User: The target is a DUF4242 domain-containing protein from Mycobacterium.

Target sequence: MPNGERARSRYLAEWYTPRLSVQRIGDIAERLRRTLAAMPGEPNAPQLLYAVEVPRDAYAFGVFAADSPEVVLHACQQAGLPADRVTAAVEAL

Starting binder: SVTLDGIEVIVFVVEEDGRIRRVPFIAIDPSGKEKASAFDVDLSDEEFREFALEEIEKLVREAQ

The two are predicted to dock like this:
Amino acid sequence: MPNGERARSRYLAEWYTPRLSVQRIGDIAERLRRTLAAMPGEPNAPQLLYAVEVPRDAYAFGVFAADSPEVVLHACQQAGLPADRVTAAVEAL
Amino acid sequence: SVTLDGIEVIVFVVEEDGRIRRVPFIAIDPSGKEKASAFDVDLSDEEFREFALEEIEKLVREAQ
């Protein structure tokens, strides 16, 4: 019943330098949201749950609900922010 | 996620080669403000359990 209901799988996208302009890290969430809003109302479009910037380390991550990591990779590429890595997001606790 | 003293902490693990190598986290206070970062680590699942207990308590304490 409730335990059988699922949100889609979650994926963690990560961005490291030098592929990501450090001066533009602050725009990651905005660019991702804009790109996702421009995708037609596809039922399988990825949903951005969190976008987090860690400027001290030139690092950022985003958590997506999506059907596959490839969909997340594609959305990030469309946003002009190709992710350095996309893996299954495993929530601890 | 875990909520402790009104602070919600969401912790993820990223594995490489069978070991936990990164621990991204998000801490959200009652007003909805987020504090987030990631730990670079090299831990087994068992070592991670001890790490998580210590670090989550620290994160909550620092957020108060």
């Amino acid at each position: 019943m409730p335990n059988g209901e699922r949100a889609r799988s979650r994926y963690l996208a990560e961005w490291y330098t030098p592929r990501l302009s450090v001066q533009r890290i602050g725009d990651i969430a905005e660019r991702l949201r804009r790109t996702l809003a421009a995708m037609p109302g596809e039922p399988n479009a990825p949903q951005l749950l969190y976008a987090v910037e860690v400027p001290r380390d030139a690092y950022a991550f985003g958590v997506f609900a999506a059907d596959s990591p490839e969909v997340v990779l594609h959305a990030c590429q469309q946003a002009g922010l190709p992710a350095d890595r996309v893996t299954a997001a495993v929530e601890a606790l | 996620s875990v909520t402790l003293d009104g602070i919600e902490v969401i912790v993820f693990v990223v594995e490489e080669d069978g070991r936990i190598r990164r621990v991204p986290f998000i801490a959200i206070d009652p007003s909805g403000k987020e504090k987030a970062s990631a730990f670079d680590v090299d831990l087994s699942d068992e070592e991670f359990r001890e790490f998580a207990l210590e670090e989550i308590e620290k994160l909550v304490r620092e957020a108060q």

Expert: The structures and binding effects that follow, however plausible, are computed rather than measured.

User: The binder's Ile10 rests against target Tyr50 and Glu91. Summarise the binding consequence of I10R.

Expert: Predicted binding is about unaltered, so the starting design remains the baseline. The arginine hydrogen-bonds to Tyr50 and forms a salt bridge with Glu91, but repulsion from the target's own Arg10 may offset those gains.

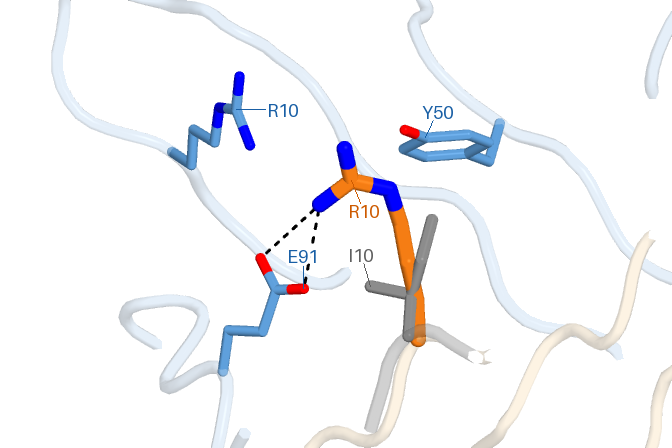
I10R, with the old side chain gray, the new one orange, and target Arg10, Tyr50 and Glu91 blue. The close-ups each come from a single predicted structure, whose polar contacts are dashed; the text counts only contacts that most of the models share.

User: Binder Ala36 touches target Val52. Is A36I enhancing, neutral or detrimental for affinity?

Expert: Detrimental, as modelled. Isoleucine also reaches target Glu53 and Val54, while binder Ile56 loses target Leu93. The extra bulk may shift the binder's seating.

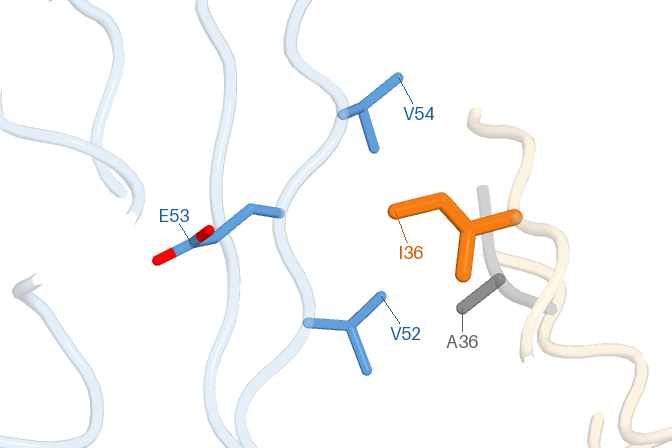
A36I beside target Val52, Glu53 and Val54.

User: Binder Ser1 shares a backbone hydrogen bond with target Leu93. Would S1K make the binder better?

Expert: Probably not; it looks worse. No reliable bound arrangement emerges, so contacts cannot explain why.

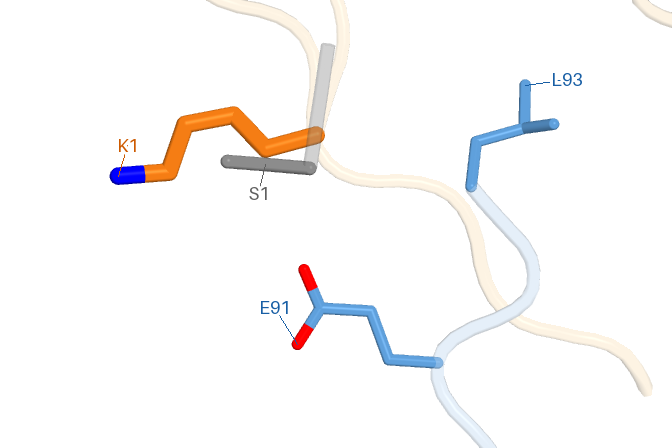
S1K near target Glu91 and Leu93.

User: Binder Phe12 lies against target Val63, Ala89 and Glu91, and binder Ile56 against Leu93. Is F12K+I56L a downgrade?

Expert: Yes, a large predicted downgrade, with the binder's placement uncertain. Putting a charge on a largely nonpolar patch is a plausible cause, though I56L could contribute.

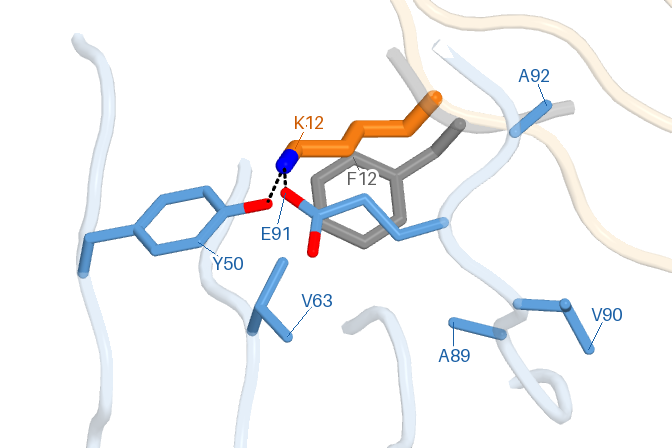
F12K among target Tyr50, Val63, Ala89 and Glu91.

User: Summarise what F12W, at that same aromatic position, does to binding.

Expert: Predicted binding is enhanced, and this variant becomes the baseline. Tryptophan keeps phenylalanine's partners and adds target Leu12, Tyr50, Phe61 and Val90. Its larger ring system probably covers the patch more fully.

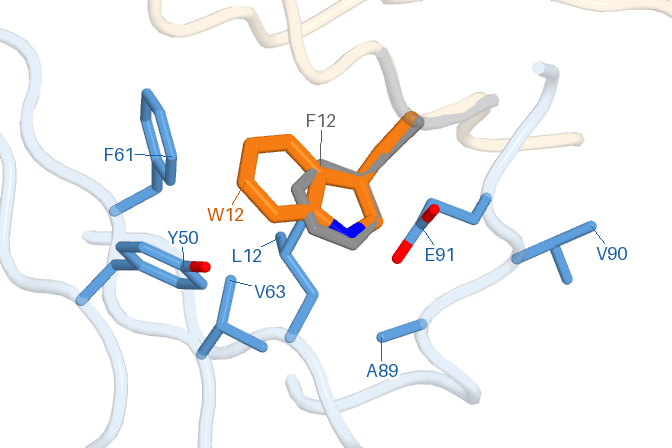
F12W among target Leu12, Tyr50, Phe61, Val63 and Val90.

User: Classify W12T, which replaces that broadly contacting ring: enhancing, neutral or detrimental?

Expert: Strongly detrimental in the prediction, which yields no trustworthy complex. Threonine is presumably too small to supply the nonpolar surface of an aromatic ring.

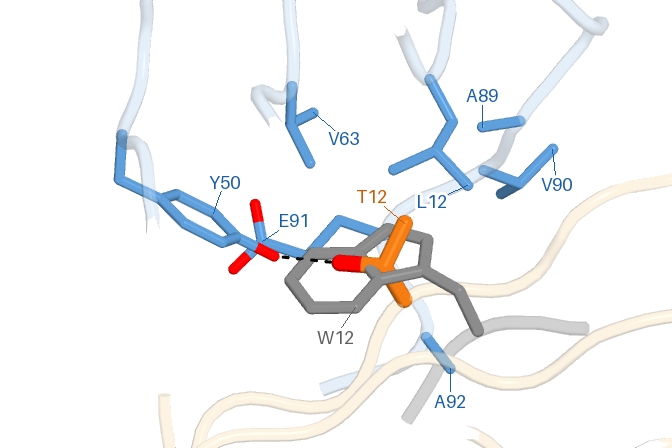
W12T among target Leu12, Tyr50, Val63 and Ala89.

User: Binder Val2 touches target Leu93, while binder Val13 meets target Val90 through both packing and a backbone hydrogen bond. Would V2L+V13F help?

Expert: Probably not; it looks worse. Phe13 keeps those contacts and adds target Ala92, but Leu2 only grazes Leu93. Either larger side chain might fit poorly.

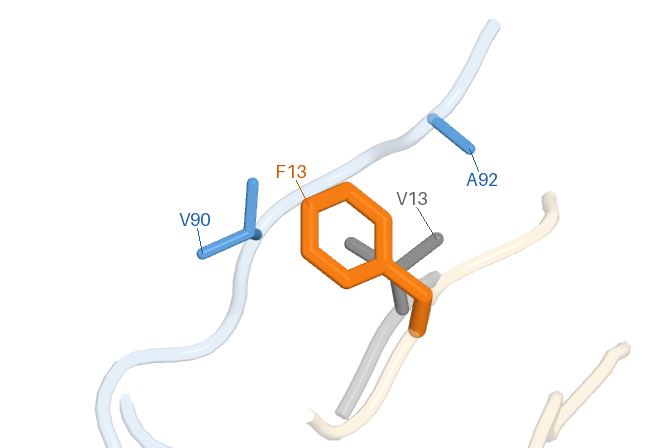
V13F beside target Val90 and Ala92.

User: Phe48, on the binder's helix, contacts target Ala92. Should F48W count as a downgrade?

Expert: Yes, a computed downgrade. Tryptophan finds no new partner, and binder Arg22 loses packing against target Glu14. The bigger ring may disturb the fit without covering anything useful.

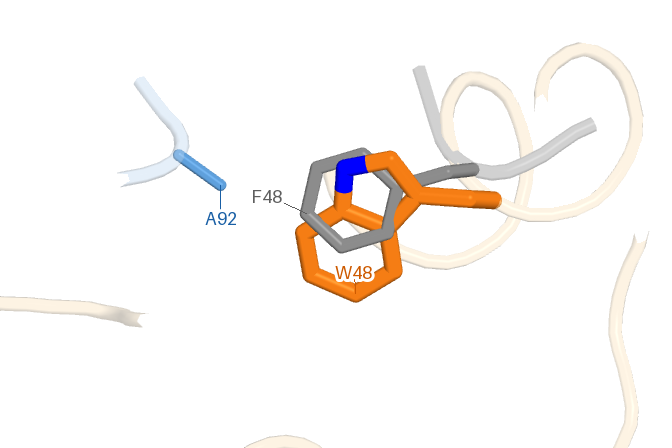
F48W beside target Ala92.

User: Returning to binder Val13 and its contact with target Val90, summarise the effect of V13A.

Expert: Reduced binding is predicted. The backbone bond survives, but neither Ala13 nor binder Trp12 packs against Val90. Valine, which favors strands, probably supports both the strand pairing and the packing around it.

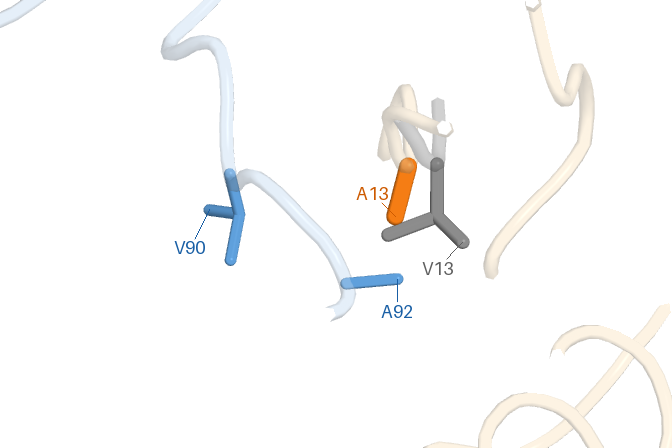
V13A beside target Val90 and Ala92.

User: Binder Ile10 touches target Tyr50 and Glu91, and binder Pro24 touches target Leu12 and Phe61. How would you classify I10H+P24M?

Expert: Enhancing, by prediction, and both edits enter the baseline. His10 hydrogen-bonds to Tyr50 and Glu91, while Met24 keeps proline's partners. Binder Trp12 trades Leu12 and Phe61 for target Arg10, and binder Val13 and Val14 gain target Ala92 and Ala89, respectively. The new hydrogen bonds may help, as may removing proline from a strand, but the credit cannot be divided.

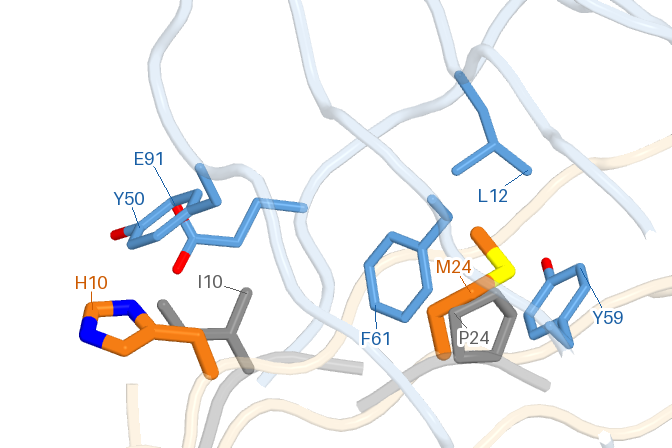
I10H+P24M with target Leu12, Tyr50, Phe61 and Glu91.

User: Binder Val13 now touches target Val90 and Ala92, and binder Ala36 touches target Val52 and Phe61. Would V13F+A36N be an improvement?

Expert: Probably not; it looks far worse. Phe13 adds no partners, binder Asn36 and Ile26 both lose Phe61, and binder Val14 and Glu34 also lose contacts. Crowding at either edited site could be responsible.

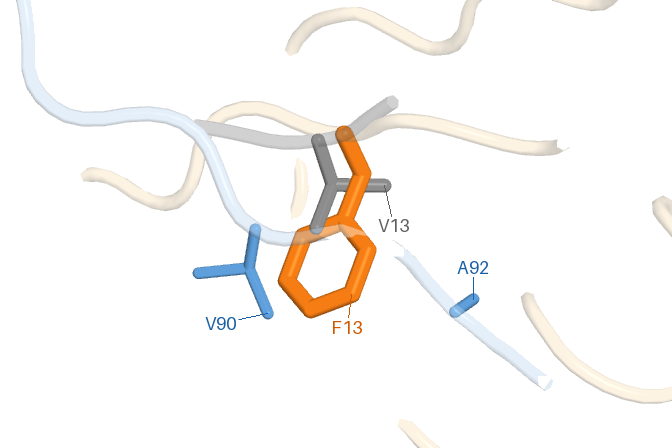
V13F with target Val90 and Ala92.

User: Binder Met24 lies against target Leu12 and Phe61. Is M24R a step down from the baseline?

Expert: No, a predicted upgrade, and it is carried forward. Arginine retains both contacts, forms a salt bridge with target Glu14 and hydrogen-bonds to target Tyr59. Binder Arg22 also gains a hydrogen bond to target Thr87. A long stem with a charged tip seems to suit this nonpolar patch and its polar rim, despite target Arg85 nearby.

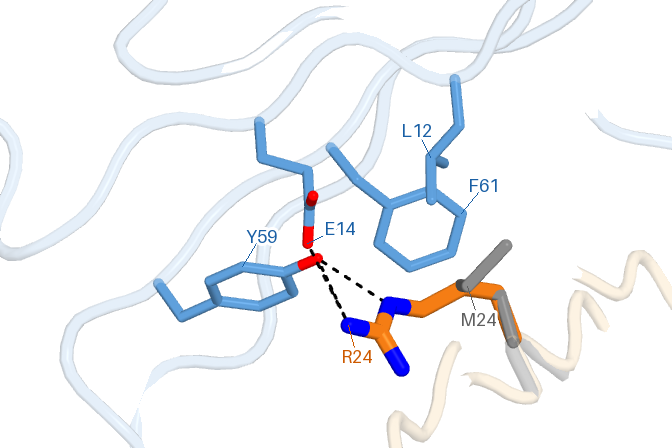
M24R among target Leu12, Glu14, Tyr59 and Phe61.

User: Binder His10 hydrogen-bonds to target Tyr50 and Glu91; binder Val13 pairs with target Val90 and touches Ala92. Summarise the consequence of H10R+V13G.

Expert: Binding is expected to fall. The arginine engages both of histidine's partners, but Gly13 keeps only its backbone bond, and binder Trp12 loses target Arg10 and Ala89. Flexible glycine is the likelier culprit, given the earlier I10R and V13A results, though this variant does not isolate it.

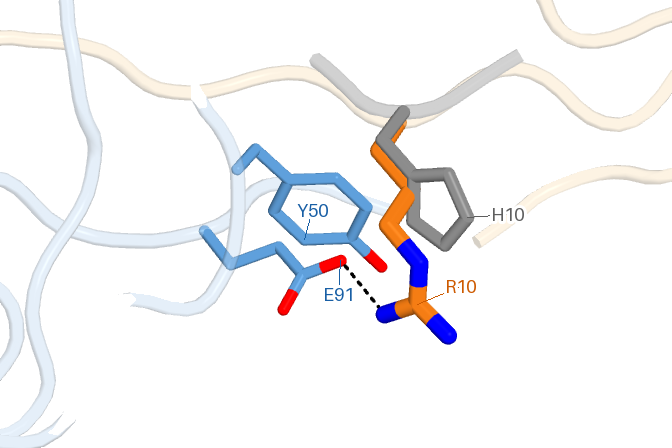
H10R beside target Tyr50 and Glu91.

User: Binder Ile26 sits against target Tyr50, Val52 and Phe61, while binder Ser37 just brushes Phe61. Classify I26T+S37Y.

Expert: Strongly detrimental to modelled affinity. Both positions keep their neighbors, yet binder Ser1, Trp12 and Arg24 lose target Leu93, Ala89 and Tyr59, respectively. Threonine may be too polar for this surface, or tyrosine's bulk may distort the binder.

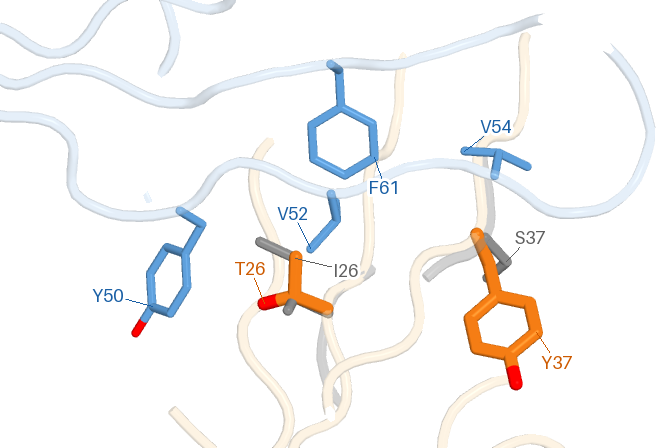
I26T+S37Y near target Tyr50, Val52, Val54 and Phe61.

User: In the baseline, Ser1 still bonds to target Leu93 through the backbone. Would S1R make the binder better?

Expert: Probably not; it looks unchanged, and serine stays. The bond persists, presumably because it needs no particular side chain, which leaves lysine's earlier setback unexplained.

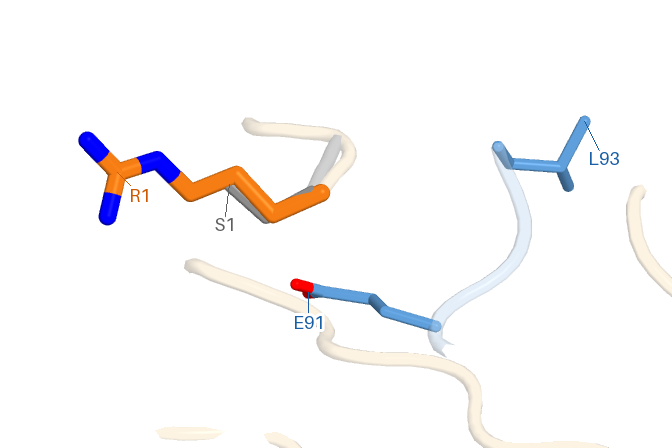
S1R near target Glu91 and Leu93.

User: Binder Phe25 scarcely reaches target Phe61, whereas binder Ala36 contacts both it and Val52. Should F25M+A36D be considered a downgrade?

Expert: Yes, according to the prediction. Met25 makes no consistent target contact, Asp36 loses Phe61, and binder Ile26 and Glu34 lose Val52. A carboxylate probably suits this nonpolar spot badly, although removing Phe25 might also unsettle the binder's fold.

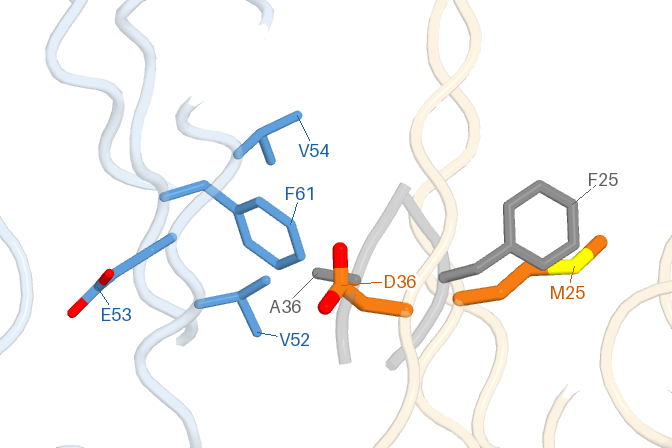
F25M+A36D near target Val52, Glu53, Val54 and Phe61.

User: Binder Glu34 leans on target Val52. Summarise the binding consequence of E34V.

Expert: Computed binding is essentially unaltered, so the baseline stands. Valine also touches Val52, suggesting that this contact needs no charge. Binder Ser1 loses its bond to target Leu93 at no evident net cost.

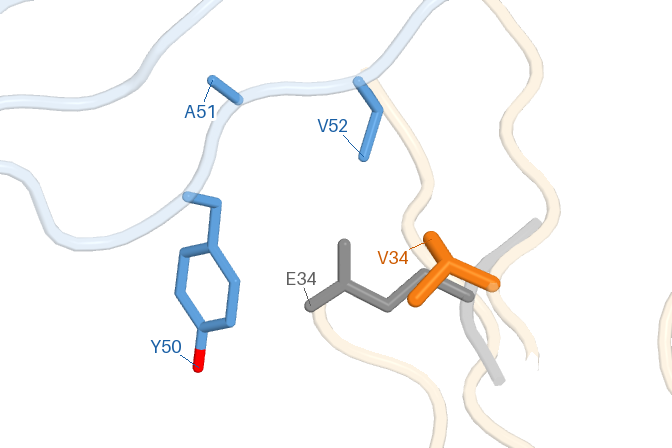
E34V beside target Tyr50, Ala51 and Val52.

User: Binder Arg22 forms a salt bridge with target Glu14, hydrogen-bonds to Thr87 and lies against Arg85; binder Ala36 touches target Val52 and Phe61. Classify R22M+A36Q.

Expert: Strongly detrimental, as predicted. Met22 touches target Leu12 and Glu14 but cannot replace arginine's polar bonds. Gln36 bonds to the backbone of target Glu53 while losing Phe61, and binder Arg24 and Ala38 stop packing against target Tyr59. The missing salt bridge and crowding at position 36 may both matter.

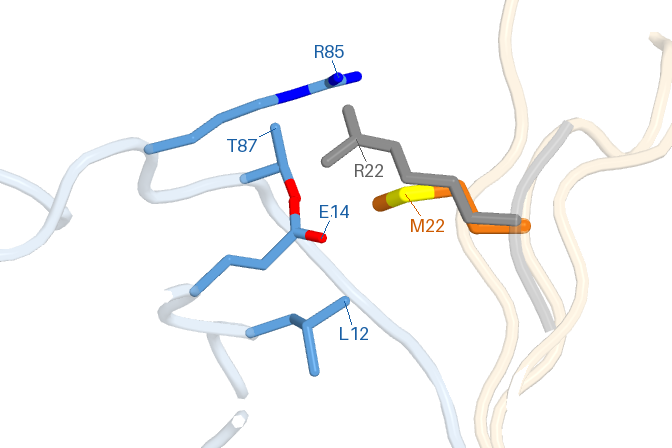
R22M among target Leu12, Glu14, Arg85 and Thr87.

User: Which design comes out best overall?

Expert: The one carrying I10H+F12W+P24R, with position 24 reached by way of methionine. It is predicted to bind far better than the start, with a confidently modelled interface.

Its sequence is: SVTLDGIEVHVWVVEEDGRIRRVRFIAIDPSGKEKASAFDVDLSDEEFREFALEEIEKLVREAQ

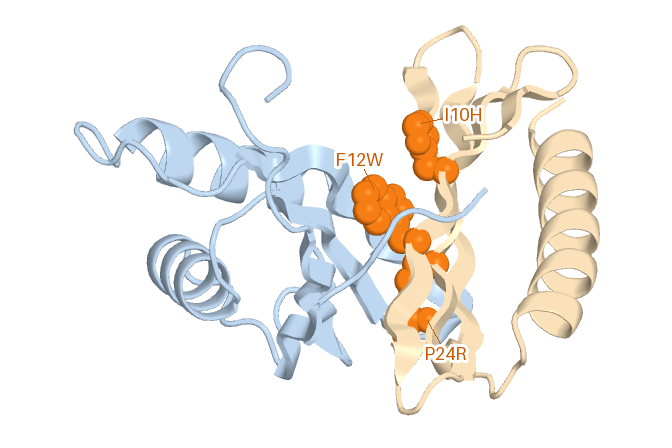
The final complex, with the target pale blue, the binder pale orange and the side chains of I10H+F12W+P24R as orange spheres.

User: What does this target want from a binder?

Expert: The predictions favor a binder strand whose Val11 and Val13 pair with the backbone of target Ala92 and Val90. Between them, position 12 wants a large aromatic, with tryptophan the best tried against target Tyr50, Val63 and Ala89. Binder arginines at 22 and 24 both reach target Glu14, the latter also covering Leu12, Tyr59 and Phe61. Hydrogen-bonding histidine at binder position 10 and nonpolar isoleucine at 26 look suitable too, though their support, like Arg22's, comes from paired edits.

The predictions disfavor small or charged residues at binder position 12, trimming Val13 and enlarging Phe48. Every variant with phenylalanine at 13 or anything larger than alanine at 36 also fares worse, mostly alongside other edits, so reaching more target residues is no guarantee of a better fit.